Protein K3 of vaccinia virus is a small mimic of the translation factor eIF2α that inhibits the host's antiviral kinase PKR.

Target sequence: MLAFCYSLPNAGDVIKGRVYEKDYALYIYLFDYPHSEAILAESVKMHMDRYVEYRDKLVGKTVKVKVIRVDYTKGYIDVNYKRMCRHQ

The site on K3 spanned several strands and their neighbouring loops, and the binder was a nanobody of 119 residues.

Starting sequence: EVQLVESGGGVVQPGGSLRLSCAASGFTDNILAMYWYRQAAGIERELIASILESGRTEYVDSVKGRFTISRDNSENTMYLQMNSLRAEDTGLYYCAADVLDNTGLRRYWGQGTLVTVSS

The target's strands supplied Arg18, Val19, Tyr20, Glu21, Tyr29 and Gly60, while its loops supplied Tyr6, Ser7, Phe31, Asp32, Pro34, His35 and Val59. Numbering is sequential along each chain and follows no antibody scheme. However plausible they seem, the structures and binding effects described here were computed, not measured.

The first variant combined p.Glu53Tyr in CDR2 with p.Leu100Ile and p.Thr103Ser in CDR3. Glu53 had rested against target Phe31 and Leu100 against target Arg18 and Tyr20, while Thr103 had no lasting contact. The variant was a better predicted binder and became the current lead. Tyr53 kept the Phe31 contact and hydrogen-bonded to target Arg18, and Ile100 additionally reached target Tyr29. A closer fit to this aromatic patch probably outweighed the loss of two polar links, from binder Arg56 and Arg107 to target Asp32 and His35, respectively.

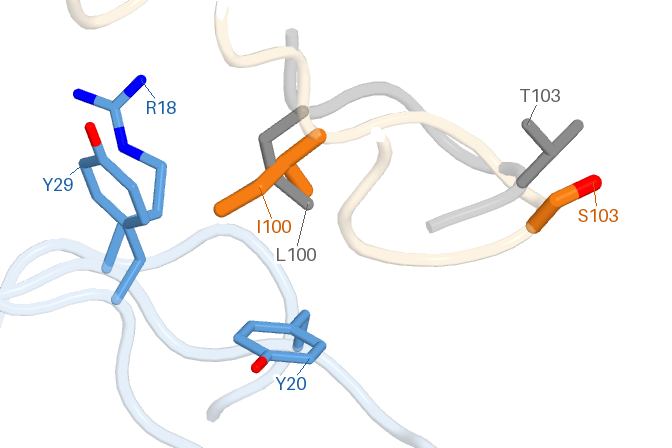
The changes p.Leu100Ile and p.Thr103Ser with target Arg18, Tyr20 and Tyr29, showing old side chains in gray, new ones in orange and target residues in blue. These views use one predicted model apiece and draw its polar contacts as dashes; the discussion ignores those that don't recur across predictions.

Next came p.Ala33Ser in CDR1, p.Arg56Lys and p.Ile100Val. Ala33 had grazed target Tyr29, Arg56 had hydrogen-bonded to the backbone of target Asp32, and Ile100 had lain against target Arg18, Tyr20 and Tyr29. The set was computed to be unfavorable. Ser33 bonded to Tyr29, Lys56 formed a salt bridge with Asp32, and Val100 kept the same partners, but binder Tyr53 lost its bond to Arg18. That loss, or valine's smaller surface, may have been the cost.

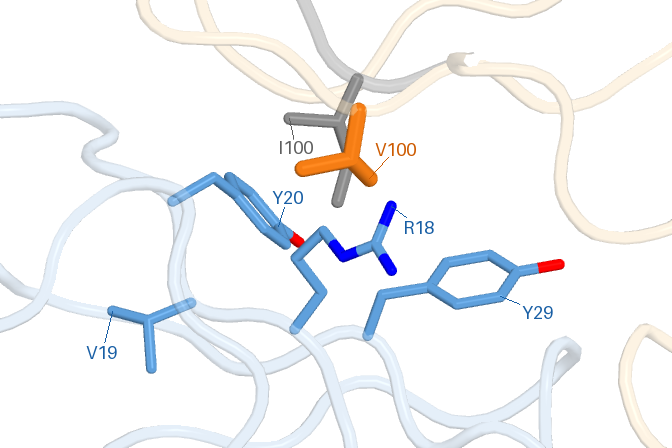
The change p.Ile100Val with target Arg18, Val19, Tyr20 and Tyr29.

Another variant joined p.Ala33Thr and p.Arg56Lys to p.Asp101Tyr and p.Asn102Gly. Ala33 and Arg56 had met target Tyr29 and Asp32, whereas the two CDR3 residues had no stable partner. This was a far poorer predicted binder. Thr33 engaged target Tyr29 and Pro34, and binder Ser103 bonded to target Glu21, but Lys56 only brushed target Ser7. Binder Tyr35 also left target His35, and binder Ile100 left Tyr29, so the losses perhaps outweighed the gains.

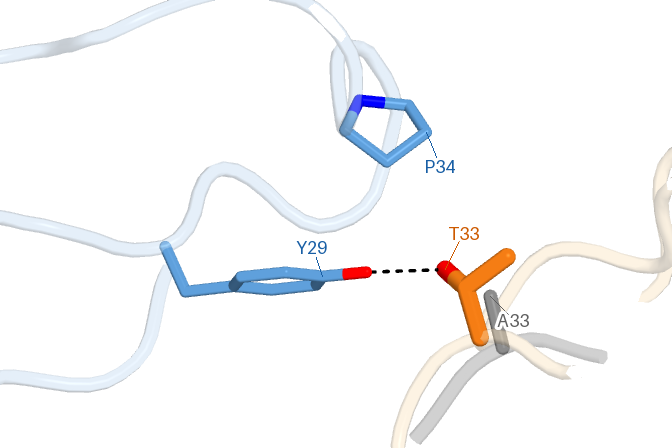
The change p.Ala33Thr with target Tyr29 and Pro34.

The changes p.Ala33Thr and p.Asn102Gly were then tried with p.Arg106Thr in CDR3. Of the old residues, only Ala33 had reached the target, lightly, at Tyr29. The combination was computed to be strongly unfavorable. Thr33 bonded to Tyr29, but the nanobody shifted, bringing its Asp29 and Asn30 to target Arg18. The move cost the hydrogen bonds of binder Tyr53 and Arg56, which plausibly loosened CDR2.

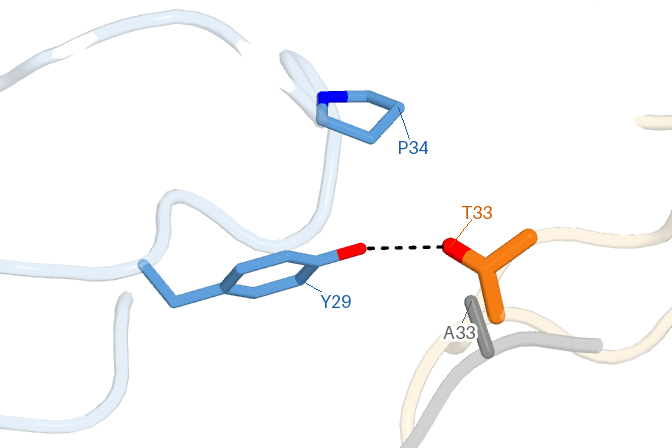
Target Tyr29 and Pro34 beside p.Ala33Thr.

The following variant carried p.Tyr53Arg, p.Ile100Leu and p.Gly104Arg. Tyr53 had held target Arg18 and Phe31, Ile100 had its three strand partners, and Gly104 in CDR3 had skimmed target Tyr20 and Glu21. It was a much poorer predicted binder. Arg104 formed a salt bridge with Glu21, but Arg53 placed a positive charge beside target Arg18, and Leu100 missed both target tyrosines. Repulsion and thinner packing were the likely reasons.

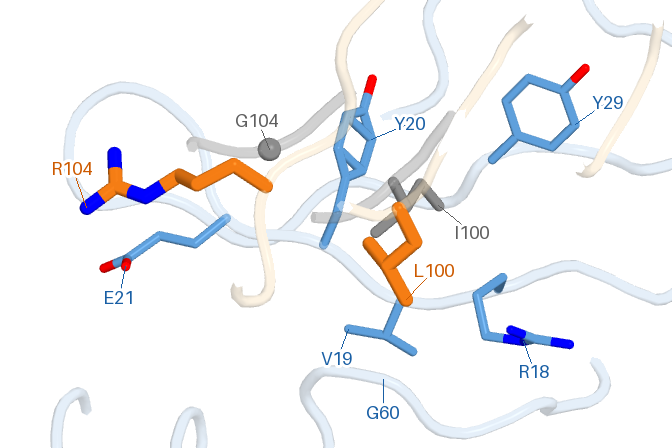
The changes p.Ile100Leu and p.Gly104Arg with target Arg18, Tyr20, Glu21 and Tyr29.

The pair p.Ala33Ser and p.Arg56Lys, at the positions facing target Tyr29 and Asp32, returned with p.Arg107Lys. Arg107 in CDR3 had been just within reach of target Pro34 and His35. The set was computed to be about neutral, and the current lead stayed. Binder Ser33 and Tyr35 bonded to Tyr29, while neither lysine held the target. Because the pair was tolerated here, Val100 became the likelier cause of the second variant's decline.

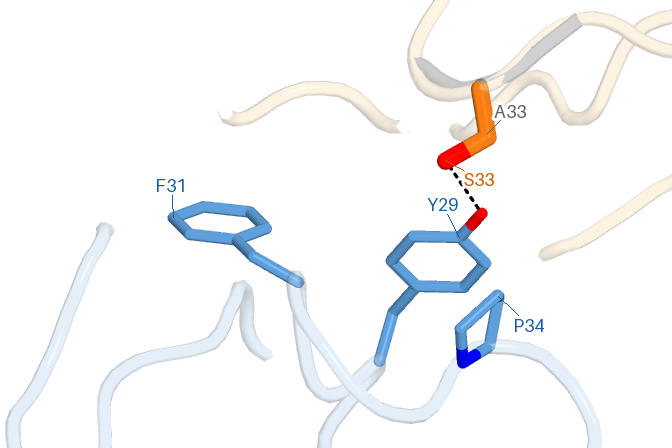
The change p.Ala33Ser with target Tyr29, Phe31 and Pro34.

Then p.Ala33Thr and p.Asn102Gly were combined with p.Asn30Ser in CDR1 and p.Gly104Lys. Neither asparagine had a regular partner, Ala33 had grazed target Tyr29, and Gly104 had grazed target Tyr20 and Glu21. This slightly better predicted binder became the current lead. Thr33, which offers both a hydroxyl and a methyl, bonded to Tyr29 and leaned on target Pro34. Binder Ser103 paired backbone to backbone with Glu21 and touched target Val59, although binder Tyr35 lost target His35 and binder Ile100 lost Tyr29. Thr33 and Gly102 had also appeared in two far poorer predicted binders, so their value apparently depended on the accompanying changes.

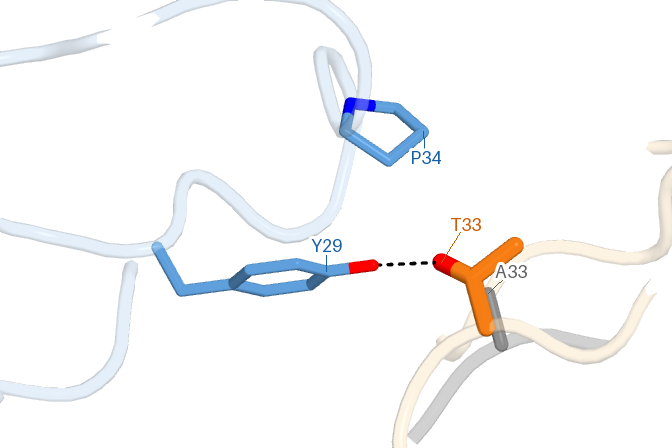
The change p.Ala33Thr next to target Tyr29 and Pro34.

The next variant brought p.Arg56Lys, p.Glu58Ile and p.Arg107Lys. In CDR2, Arg56 had bonded to the backbone of target Asp32 and Glu58 to target His35, while Arg107 was now unengaged. The result was computed to be slightly unfavorable. Lys56 made a salt bridge with Asp32 and Ile58 settled against target Phe4 and Tyr6, but binder Ser103 left target Val59. The new contacts seemingly fell just short of replacing the old.

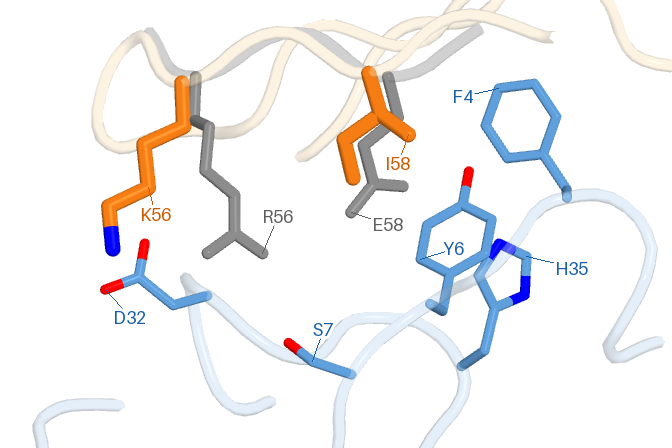
The changes p.Glu58Ile and p.Arg56Lys with target Phe4, Tyr6, Asp32 and His35.

With p.Arg56Asn, p.Gly102Gln and p.Leu105Met, the same arginine was replaced along with the unengaged Gly102 and a CDR3 leucine that had covered target Tyr20 and Tyr29. A far poorer predicted binder resulted. Met105 kept both tyrosines, Gln102 found no partner, and the short Asn56 scarcely reached target Asp32. The lost bond may have mattered, but the contacts did not explain so large a drop.

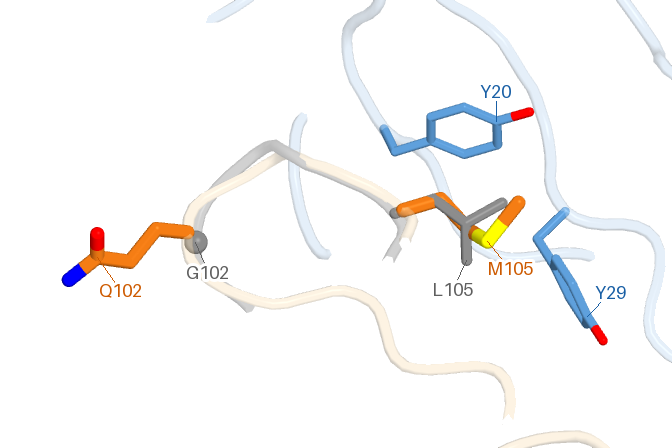
The changes p.Leu105Met and p.Gly102Gln with target Tyr20 and Tyr29.

Another variant comprised p.Leu52Met, p.Ser54Leu, p.Ile100Gln and p.Gly102Tyr. In CDR2, Leu52 had sat against target Asp32 and Pro34, and Ser54 had bonded to Asp32. Ile100 had touched target Arg18 and Tyr20, and Gly102 was free. The changes were computed to be highly unfavorable. Met52 kept its partners, Leu54 traded the bond for contact with target Phe31, and Tyr102 brushed target Val59 and Gly60. Gln100 bonded to the backbone of target Val19 but left Tyr20, and binder Tyr53 lost its bond to Arg18. Losses in both loops probably contributed.

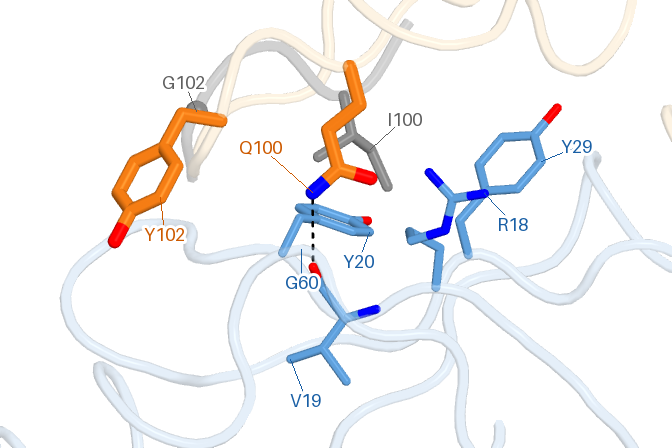
The changes p.Ile100Gln and p.Gly102Tyr with target Arg18, Val19, Tyr20 and Gly60.

The changes p.Ile100Leu, p.Ser103Thr and p.Lys104Arg all lay in CDR3. Ile100 had met target Arg18 and Tyr20, Ser103 had held target Glu21 and Val59, and Lys104 had skimmed Tyr20 and Glu21. The variant was a much poorer predicted binder. Thr103 added a bond to Glu21, which Arg104 hardly reached, but Leu100 lost Arg18 and binder Ser54 lost target Asp32. Leucine and isoleucine differ only in branching, so shape may have mattered at position 100.

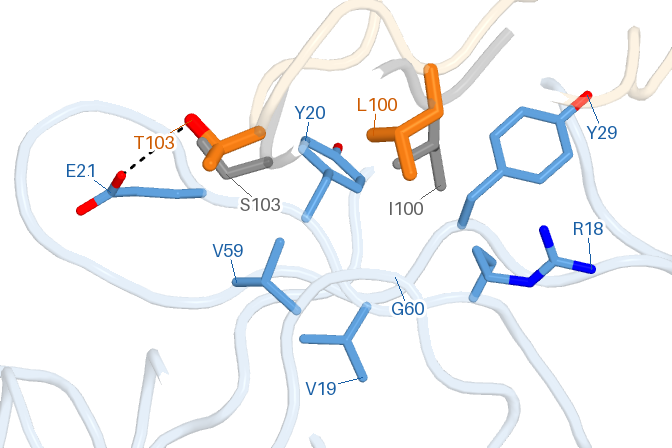
The changes p.Ser103Thr and p.Ile100Leu with target Arg18, Tyr20, Glu21 and Val59.

Next, p.Thr57Leu in CDR2 accompanied p.Asp101Tyr, p.Arg106Thr and p.Arg107Lys in CDR3. None of the old residues had touched the target consistently. The set was computed to be favorable and gave the new current lead. The replacements made no lasting contacts either, but binder Tyr35 regained target His35 and binder Ile100 regained target Tyr29. The benefit was presumably indirect, perhaps through loop conformation.

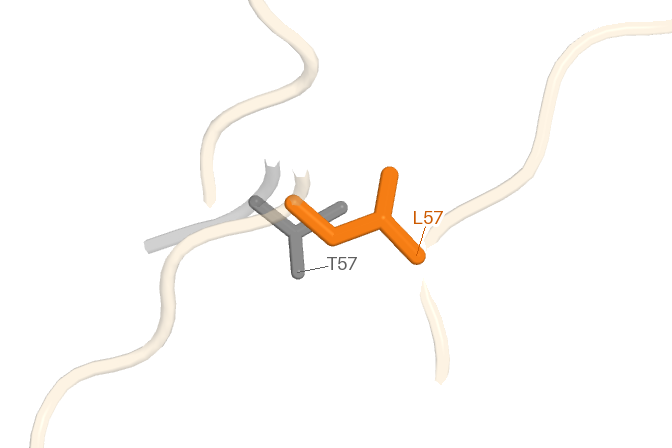
The change p.Thr57Leu, with no target residue near enough to draw.

A further variant carried p.Thr33Val, p.Asp98Leu, p.Ile100Val and p.Ser103Met. Thr33 and CDR3's Asp98 had both hydrogen-bonded to target Tyr29, Ile100 had its three strand partners, and Ser103 had held target Glu21 and Val59. This was a far poorer predicted binder. It could not be placed reliably on the target, so its contacts were unknown. Removing two polar partners of Tyr29 was one plausible cause.

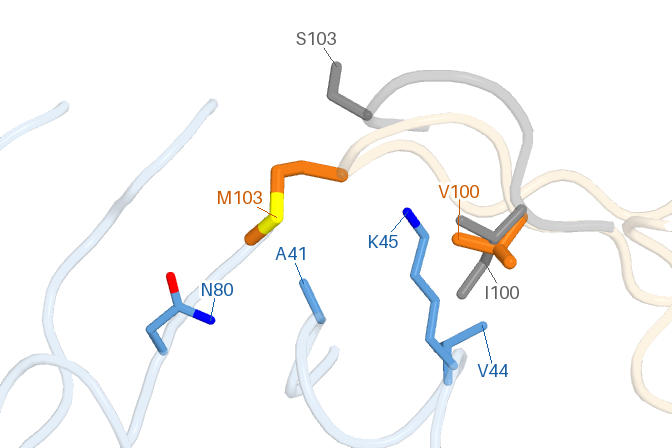
The changes p.Ile100Val and p.Ser103Met, with the old binder laid onto the new pose near target Ala41, Val44, Lys45 and Asn80.

The changes p.Thr33Trp, p.Tyr35Met, p.Ile100Asp and p.Lys104Arg were also tried together. Thr33 had engaged target Tyr29 and Pro34, Tyr35 in CDR1 had met target His35, Ile100 had covered the strands, and Lys104 had brushed target Tyr20 and Glu21. They were computed to be very unfavorable. Again no trustworthy arrangement emerged, though a bulky tryptophan and a charge in place of a packing side chain could each have disrupted the interface.

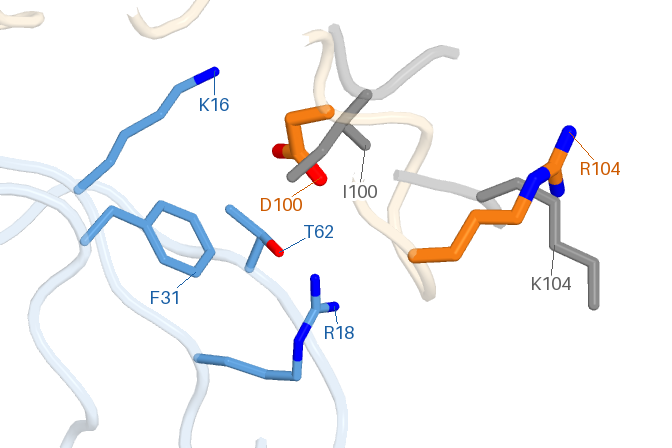
The changes p.Ile100Asp and p.Lys104Arg, with the old binder laid onto the new pose near target Lys16, Arg18, Phe31 and Thr62.

The best design was the twelfth variant, a far better predicted binder than the start. It had accumulated p.Asn30Ser, p.Ala33Thr, p.Glu53Tyr, p.Thr57Leu, p.Leu100Ile, p.Asp101Tyr, p.Asn102Gly, p.Thr103Ser, p.Gly104Lys, p.Arg106Thr and p.Arg107Lys.

Final sequence: EVQLVESGGGVVQPGGSLRLSCAASGFTDSILTMYWYRQAAGIERELIASILYSGRLEYVDSVKGRFTISRDNSENTMYLQMNSLRAEDTGLYYCAADVIYGSKLTKYWGQGTLVTVSS

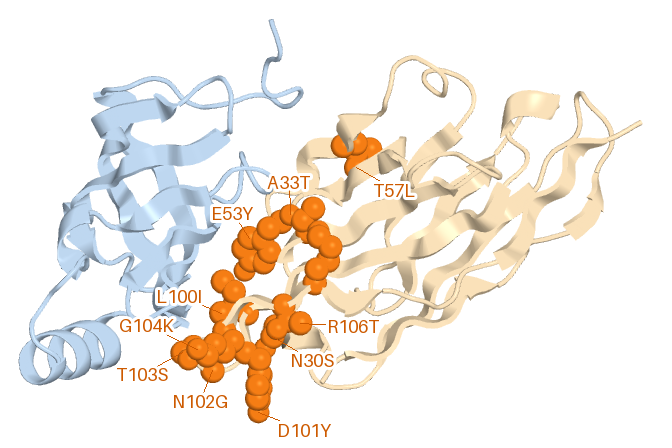
The final complex, with the target in pale blue, the binder in pale orange and side chains that differ from the start as orange spheres.

The predictions favored a binder that covered the target's Tyr20 and Tyr29 with aliphatic side chains, chiefly Ile100 and Leu105 with help from Leu32, and offered Tyr29 hydrogen bonds from Thr33 and Asp98. In CDR2 they favored Tyr53 against target Arg18 and Phe31, Leu52 against target Asp32 and Pro34, and the donors Ser54 and Arg56 at Asp32. Binder Tyr35 on target His35 and the backbone of binder Ser103 on target Glu21 completed the interface.

Since changes always came in groups, the cautions remained inferences. The predictions disfavored every variant that replaced Ile100, as well as those that set a positive charge beside target Arg18 or stripped Tyr29 of its polar partners, and no variant that replaced Arg56 came out ahead. Overall, they favored preserving this packing and its surrounding hydrogen bonds over adding salt bridges.